# A minibinder for a DUF6950 domain-containing protein

The starting design is a 65-residue minibinder with three helices and a short strand. The strand pairs with a strand of its target, a DUF6950 domain-containing protein. The following loop and second helix lie beside the same stretch, while the third helix reaches across to a target helix.

Target sequence: MTQPSELSRAEQLQAFIMAVEGKPVEWGRDDCTAWAADWVTEITGKEVPRLGSYSTLDEAHTIIDEAGGLDVLWSMALAPLSIYETPFEPQLGDVGIVNTSRLGHVGVIFAQDGVALWRSFQGTALIRPRARDIVKVWALPA

Starting design: MSIEEKAEEYAKQANKNFPGMRFESDPDNELYKDIIKMAIEVIENGGSLEEFEEKAKEKWFSFLR

Folding the sequences together gives this model.
Amino acid sequence: MTQPSELSRAEQLQAFIMAVEGKPVEWGRDDCTAWAADWVTEITGKEVPRLGSYSTLDEAHTIIDEAGGLDVLWSMALAPLSIYETPFEPQLGDVGIVNTSRLGHVGVIFAQDGVALWRSFQGTALIRPRARDIVKVWALPA
Amino acid sequence: MSIEEKAEEYAKQANKNFPGMRFESDPDNELYKDIIKMAIEVIENGGSLEEFEEKAKEKWFSFLR
Repeated sequence: MTQPSELSRAEQLQAFIMAVEGKPVEWGRDDCTAWAADWVTEITGKEVPRLGSYSTLDEAHTIIDEAGGLDVLWSMALAPLSIYETPFEPQLGDVGIVNTSRLGHVGVIFAQDGVALWRSFQGTALIRPRARDIVKVWALPA
Repeated sequence: MSIEEKAEEYAKQANKNFPGMRFESDPDNELYKDIIKMAIEVIENGGSLEEFEEKAKEKWFSFLR
């Protein structure tokens, strides 16, 4: 089987998305935050710390609220791995936080054309966020 | 049912039939508006839900190339 290191980032992302297609989300394991963290590990080989133990969306929100926000948690997790915030437009494969009207702040992986994906209940969902709804972007190393 | 309402139904049904490859239906999602426009064009040309679903899947994967 061809190894991921021979694939373009776009091909790696497509494979990563298709691995969860049709699968019910498992909170605490592959929800939008955990899923994006696994993507960082896939690309960089670095282990990203988890939010902690939780099994529901409400429990995740409680952890996030107590920490002061998802952006605080992600900054704390990613900076020690030399994965830094960027003020520039997101590139395919970067991770970030988008504000949505339905779910609030969600962890996403960016794709082409300003599109972002997050782990939904049965796979992934696409959105093209407005610039003002992109809370923070972290650039993955080339 | 108006053409706009039928197009919305096509988009809802596609999201339901392919829940792993959803277009987020948030009213602020410009991409969803593009999907609705695509559905309107399919309906105006006499196309089926299945034809729309195939075009929507192609659109989905276009962002990963």

All structures and outcomes here come from computer prediction, and none is measured in an experiment. Each step makes one or more substitutions in the parent sequence, the best design up to that point, and is compared with it. Substitutions are always in the binder.

## The strand and its approach

Step 1 changes proline 19 to leucine, glycine 20 to alanine and phenylalanine 23 to lysine. Pro19 grazes target residues 122 to 124, Gly20 hydrogen-bonds through its backbone to target Thr124, and Phe23 rests on target Leu126. Together they are predicted to diminish binding sharply, and no reliable pose emerges. An altered loop shape or the new charge near a leucine could be responsible.

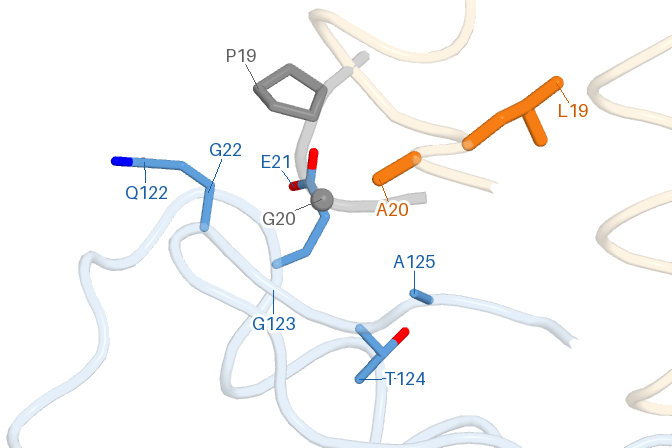
Glycine 20 to alanine and proline 19 to leucine near target Gln122, Gly123 and Thr124, overlaid on the parent pose, with old side chains gray, new ones orange and target residues blue. Only one of the repeated predictions is pictured each time, with dashes for its possible hydrogen bonds; the discussion ignores those that don't recur across predictions.

Step 2 takes proline 19 to threonine, arginine 22 to leucine and glutamate 24 to valine. Arg22 pairs its backbone with target Thr124 and Leu126. Glu24 forms a salt bridge with target Arg102, packs against Trp118 and Ile127, and bonds to the Leu126 backbone. The set is predicted to diminish binding, leaving the placement uncertain. Valine cannot form the salt bridge, one possible cause among several.

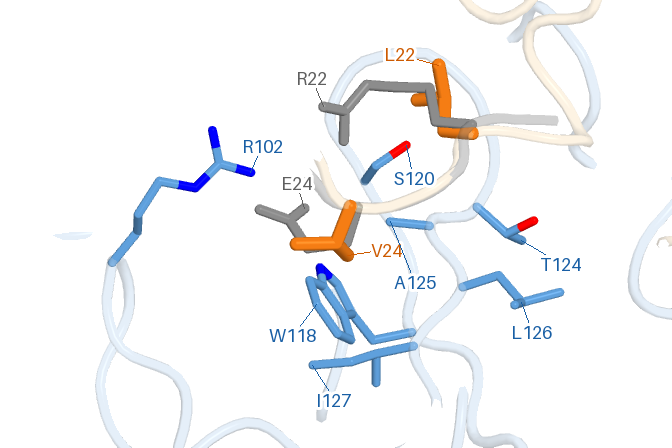
Arginine 22 to leucine and glutamate 24 to valine, with target Arg102, Trp118 and Thr124 to Ile127.

Step 3 changes only phenylalanine 23 to glycine, removing the ring that lies against target Leu126. Predicted binding diminishes, with no dependable pose. Glycine offers no side chain for packing, and its flexibility probably loosens the strand.

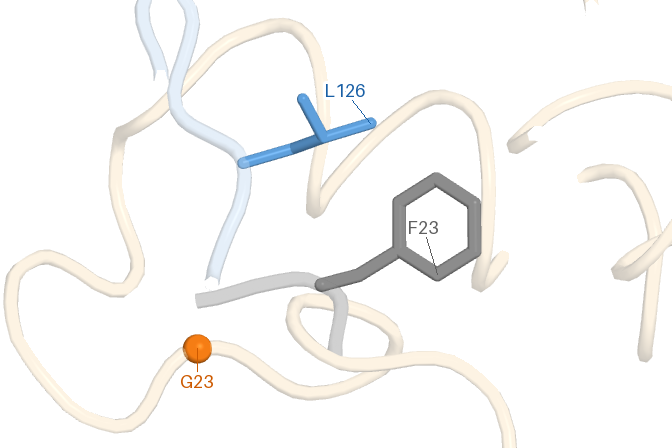
Phenylalanine 23 to glycine beside target Leu126, overlaid on the parent pose.

## The third helix and the tail

Step 4 substitutes tryptophan 60 to leucine and arginine 65 to glutamine. Trp60 packs against target Leu117 and Leu126, and residue 65 makes a backbone hydrogen bond to target Gln112. The pair is predicted to boost binding and becomes the parent sequence.

Leu60 only brushes Leu126, and Gln65 keeps the hydrogen bond. Binder Met21 now meets Leu126 as binder Phe63 leaves it, and binder Glu30 reaches target Arg128. A smaller residue at 60 may let its neighbors settle differently, though neither substitution is tested alone.

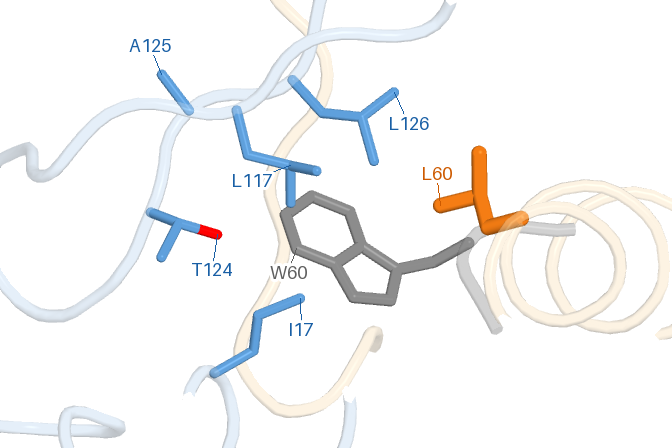
Tryptophan 60 to leucine, with target Ile17, Leu117 and Leu126.

## Around target Trp118

Step 5 combines phenylalanine 23 to glutamine, glutamate 24 to glutamine and leucine 31 to methionine. In this parent, Phe23 skims target Leu126, Leu31 packs against it, and Glu24 lies on target Trp118 and Ala125. The combination is predicted to diminish binding greatly, and the model cannot place the binder securely. Lost charge at 24 or altered packing at 23 and 31 might each contribute.

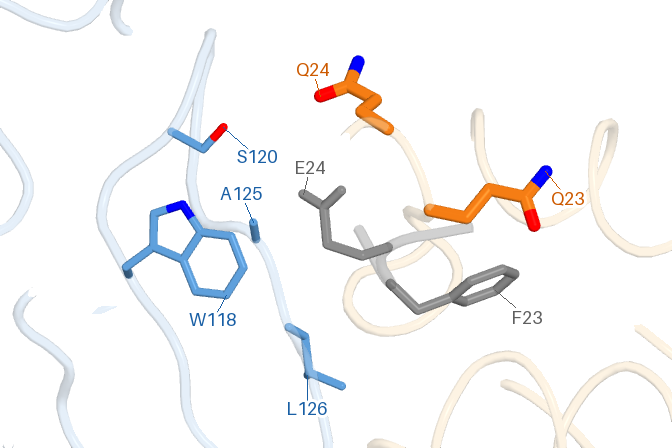
Glutamate 24 and phenylalanine 23 each to glutamine, overlaid on the parent pose near target Trp118, Ala125 and Leu126.

Step 6 makes one substitution at that Trp118 contact, glutamate 24 to lysine. A large drop in binding is predicted, without a trustworthy pose. The charge reversal plausibly conflicts with target Arg102, the glutamate's partner in the starting design.

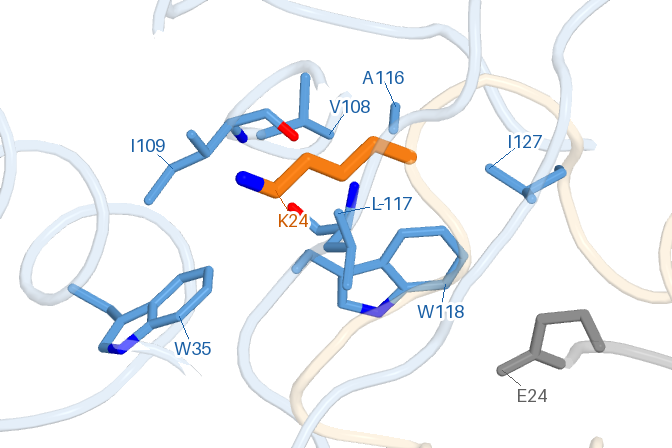
Glutamate 24 to lysine, overlaid on the parent pose, with target Leu117, Trp118 and Ile127.

Step 7 changes glutamate 24 to arginine, aspartate 26 to glutamate and leucine 64 to valine. Glu24 sits as before, Asp26 hydrogen-bonds to target Ser101, and Leu64 nestles among target Leu13, Gln14 and Ile17. These substitutions are predicted to diminish binding steeply, with no settled pose. A positive charge at 24 fits the lysine result, but the other two may also matter.

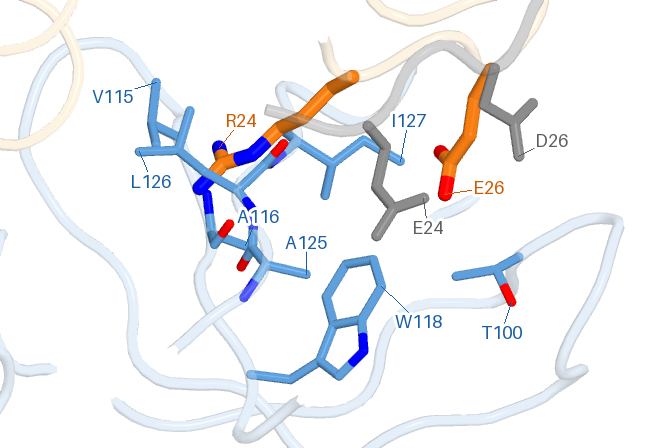
Glutamate 24 to arginine and aspartate 26 to glutamate, overlaid on the parent pose near target Thr100, Trp118 and Ile127.

## Against the target helix

Step 8 introduces aspartate 28 to glutamate, phenylalanine 63 to methionine and leucine 64 to tyrosine. Asp28 forms a salt bridge with target Arg130. Phe63 bonds to the backbone of target Gln112 and covers Asp113 and Val115, while Leu64 faces the target helix. Predicted binding diminishes heavily, and the docking is unreliable. Tyrosine may be too bulky for the leucine's place, although its effect is not isolated.

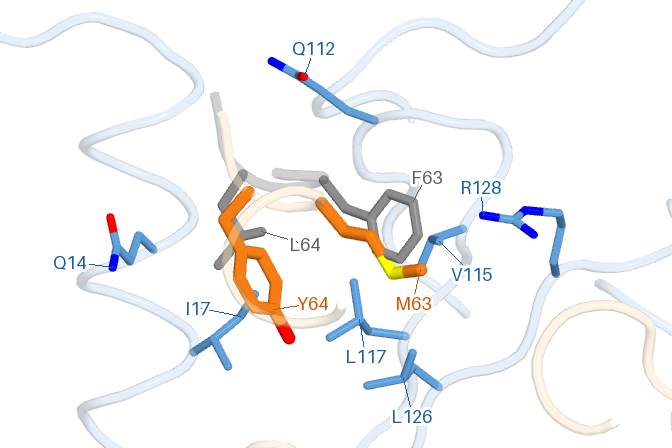
Leucine 64 to tyrosine and phenylalanine 63 to methionine, with target Gln14, Ile17, Gln112 and Val115.

Step 9 takes glycine 20 to lysine, arginine 22 to histidine and leucine 64 to asparagine. The first two residues pair with the target strand, and the third touches target Leu13, Gln14 and Ile17. The trio is predicted to diminish binding severely and yields no convincing pose. Lysine may strain a loop shaped around glycine, and asparagine supplies little hydrophobic surface.

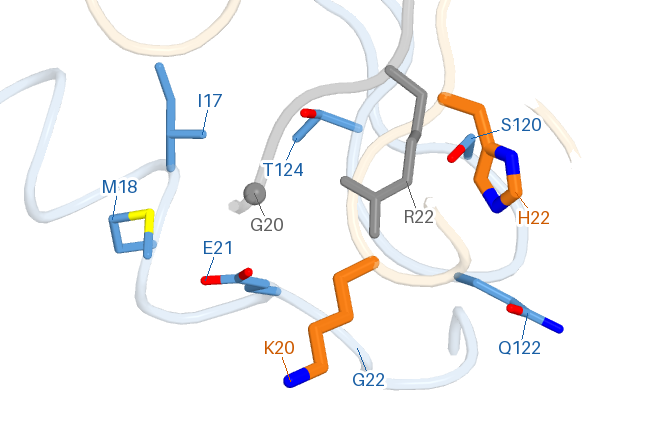
Arginine 22 to histidine and glycine 20 to lysine, with target Glu21, Gln122 and Thr124.

Step 10 changes leucine 64 to arginine alone, at the same contact with the target helix. This is predicted to diminish binding by a wide margin, and the binder's position becomes uncertain. A long, charged side chain probably suits this largely nonpolar patch poorly.

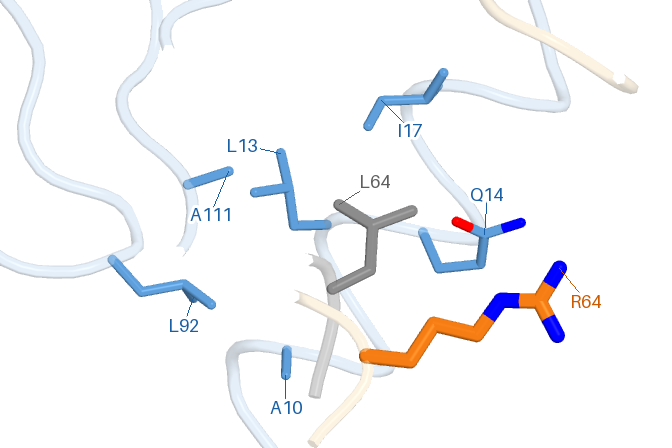
Leucine 64 to arginine among target Ala10, Leu13, Gln14, Ile17, Leu92 and Ala111.

## The loop and second helix

Step 11 substitutes leucine 31 to threonine, where the leucine leans on target Leu126. The prediction is for greatly diminished binding. Thr31 still touches Leu126, and binder Pro19 gains target Met18, but binder Met21 loses Leu126 and binder Asp28 loses its salt bridge to Arg130. The shorter, more polar threonine probably covers Leu126 less well and lets the binder shift.

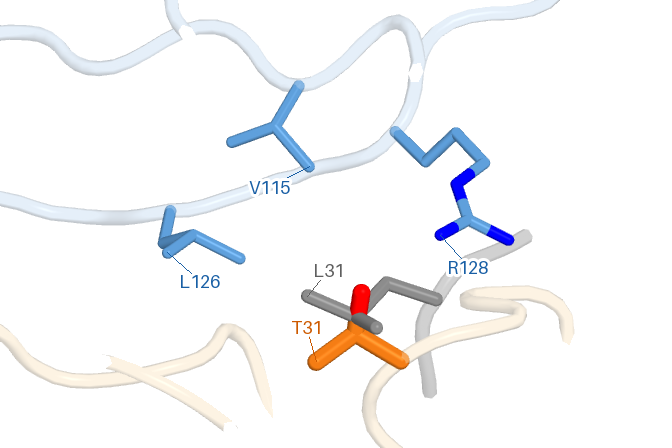
Leucine 31 to threonine, with target Val115, Leu126 and Arg128.

Step 12 changes aspartate 28 to proline, phenylalanine 61 to leucine and phenylalanine 63 to arginine. Asp28 pairs with target Arg130, Phe61 lies on target Gln14 and Met18, and Phe63 on target Asp113 and Val115. They are predicted to diminish binding drastically, with no credible pose. Removing two aromatic rings while constraining the loop offers several possible explanations.

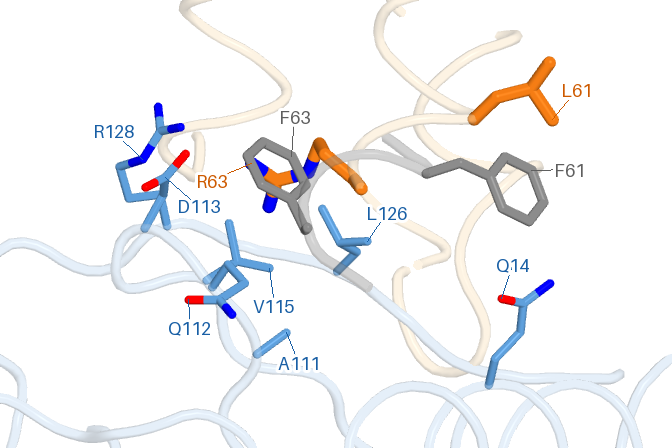
Phenylalanine 63 to arginine and phenylalanine 61 to leucine, overlaid on the parent pose near target Gln14, Asp113 and Val115.

Step 13 tests asparagine 29 to isoleucine. Asn29 hydrogen-bonds to the backbone of target Leu126 and Arg128 and packs against Ile127. Predicted binding falls a long way, and no firm pose remains. Isoleucine has no polar group, so it presumably leaves the target backbone without a partner.

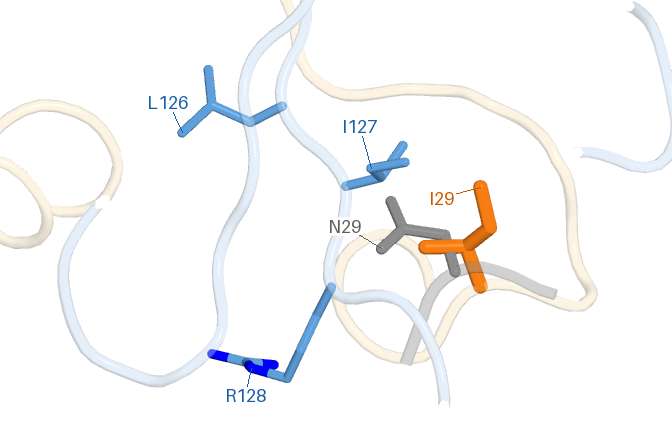
Asparagine 29 to isoleucine beside target Leu126, Ile127 and Arg128.

Step 14 changes the same backbone-binding residue, asparagine 29 to aspartate. This substitution is predicted to boost binding and is carried forward.

Asp29 retains the Ile127 contact and the bond to the Arg128 backbone, but gives up the bond to Leu126. Binder Leu31 gains Ile127, while binder Asp28 loses Arg130. A carboxylate is a strong acceptor for a backbone NH and may also suit the nearby arginines, which could outweigh those losses.

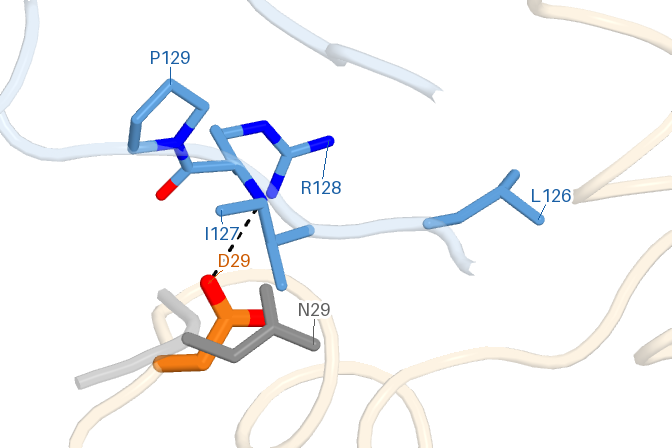
Asparagine 29 to aspartate, with target Leu126 to Pro129.

Step 15 takes aspartate 26 to tyrosine, replacing the hydrogen-bond partner of target Ser101. It is predicted to diminish binding. Tyr26 packs against target Arg102 and Ile127, but the new surface apparently does not repay the lost hydrogen bond and negative charge.

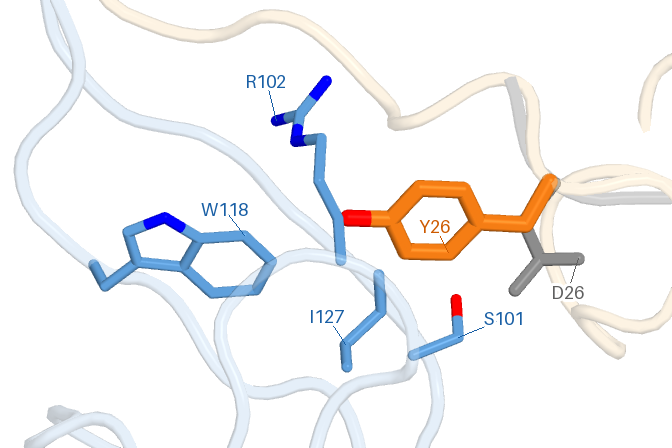
Aspartate 26 to tyrosine, with target Ser101, Arg102, Trp118 and Ile127.

Step 16 combines glycine 20 to lysine, aspartate 29 to leucine and leucine 64 to isoleucine. The parent residues contact target Thr124, the Arg128 backbone and the target helix, respectively. The variant is predicted to bind far more weakly and lacks a clear pose. Leucine at 29 cannot hydrogen-bond through its side chain, echoing step 13, so the modest change at 64 cannot be judged separately.

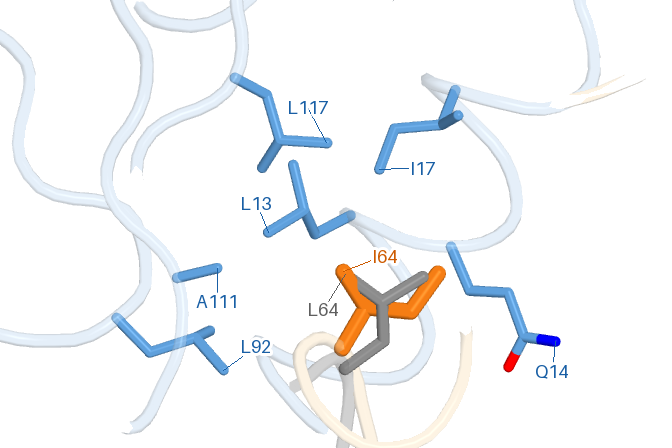
Leucine 64 to isoleucine, with target Leu13, Gln14, Ile17 and Leu92.

## Along the paired strands

Step 17 changes alanine 14 to tyrosine, arginine 22 to threonine and phenylalanine 23 to valine. Ala14 has no steady target contact, Arg22 pairs with target Thr124 and Leu126, and Phe23 only grazes Leu126. Together they are predicted to boost binding, giving a new parent sequence.

Thr22 keeps the pairing and adds a hydrogen bond to the Thr124 backbone. Val23 still grazes Leu126, and Tyr14 makes no lasting contact. Binder Pro19 now engages target Gln122 and Thr124, binder Met21 trades target Leu117 for Ile17, and binder Glu30 and Lys59 draw back from target Arg128. Threonine and valine are beta-branched and favor strands, so they may steady the pairing, but the credit belongs to the set.

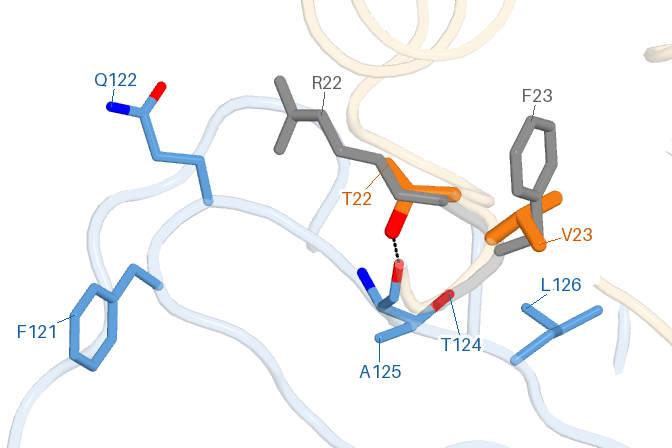
Arginine 22 to threonine and phenylalanine 23 to valine, with target Gln122, Thr124, Ala125 and Leu126.

Step 18 makes threonine 22 to serine, glutamate 24 to serine and glutamate 30 to proline. Thr22 bonds to the target strand, Glu24 again bridges to target Arg102 and packs against Trp118 and Ile127, and Glu30 brushes target Arg128. The result is diminished predicted binding, so the parent sequence stays.

Ser22 and Pro30 preserve their predecessors' contacts. Ser24 keeps only its backbone bond to Leu126, and binder Asp26 loses target Ser101. The losses point toward position 24 without proving it responsible.

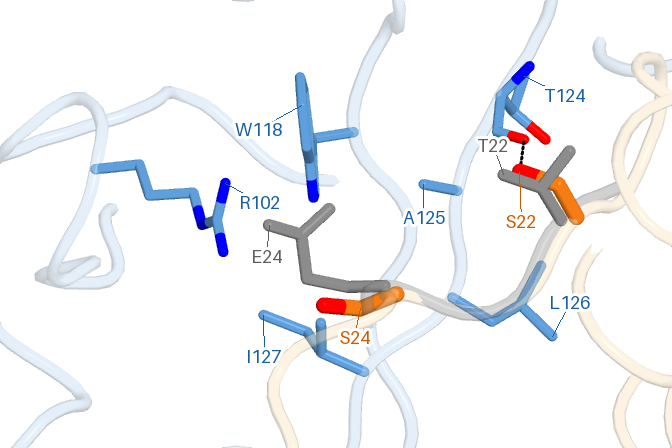
Glutamate 24 and threonine 22 each to serine, with target Arg102, Trp118 and Thr124 to Ile127.

## The whole interface

The best design comes from step 17 and carries the substitutions of steps 4, 14 and 17. It has a confidently modelled interface and is predicted to bind far better than the starting design.

Final design: MSIEEKAEEYAKQYNKNFPGMTVESDPDDELYKDIIKMAIEVIENGGSLEEFEEKAKEKLFSFLQ

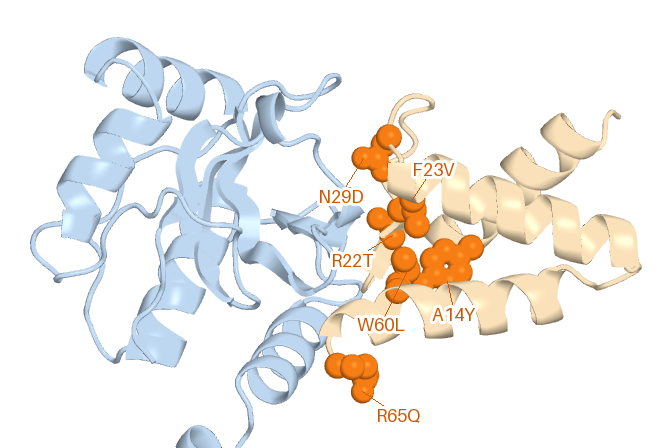
The final complex, with the target pale blue, the binder pale orange and side chains that differ from the start shown as orange spheres.

The predictions favor a binder that pairs its backbone with target Thr124 and Leu126. Here Pro19 and Gly20 lead into the strand, with Thr22 and Val23 favored as part of a group. Glycine at 23 is best avoided.

Beside the strand, they favor acidic side chains: Glu24 toward target Arg102 and Trp118, Asp26 at Ser101, and Asp29 at the Arg128 backbone. Binder Asp34 also forms a salt bridge with Arg128, though it is never varied. Lysine at 24, tyrosine at 26 and isoleucine at 29 each diminish predicted binding on their own.

Nonpolar packing completes the modelled interface. Binder Met21, Leu31 and Leu60 gather around target Leu126, Phe63 covers Val115, and Phe61 and Leu64 meet the target helix. The predictions favor keeping this face hydrophobic, with leucine at 31 and 64, and avoiding a small polar residue such as threonine at 31 or a charged one such as arginine at 64.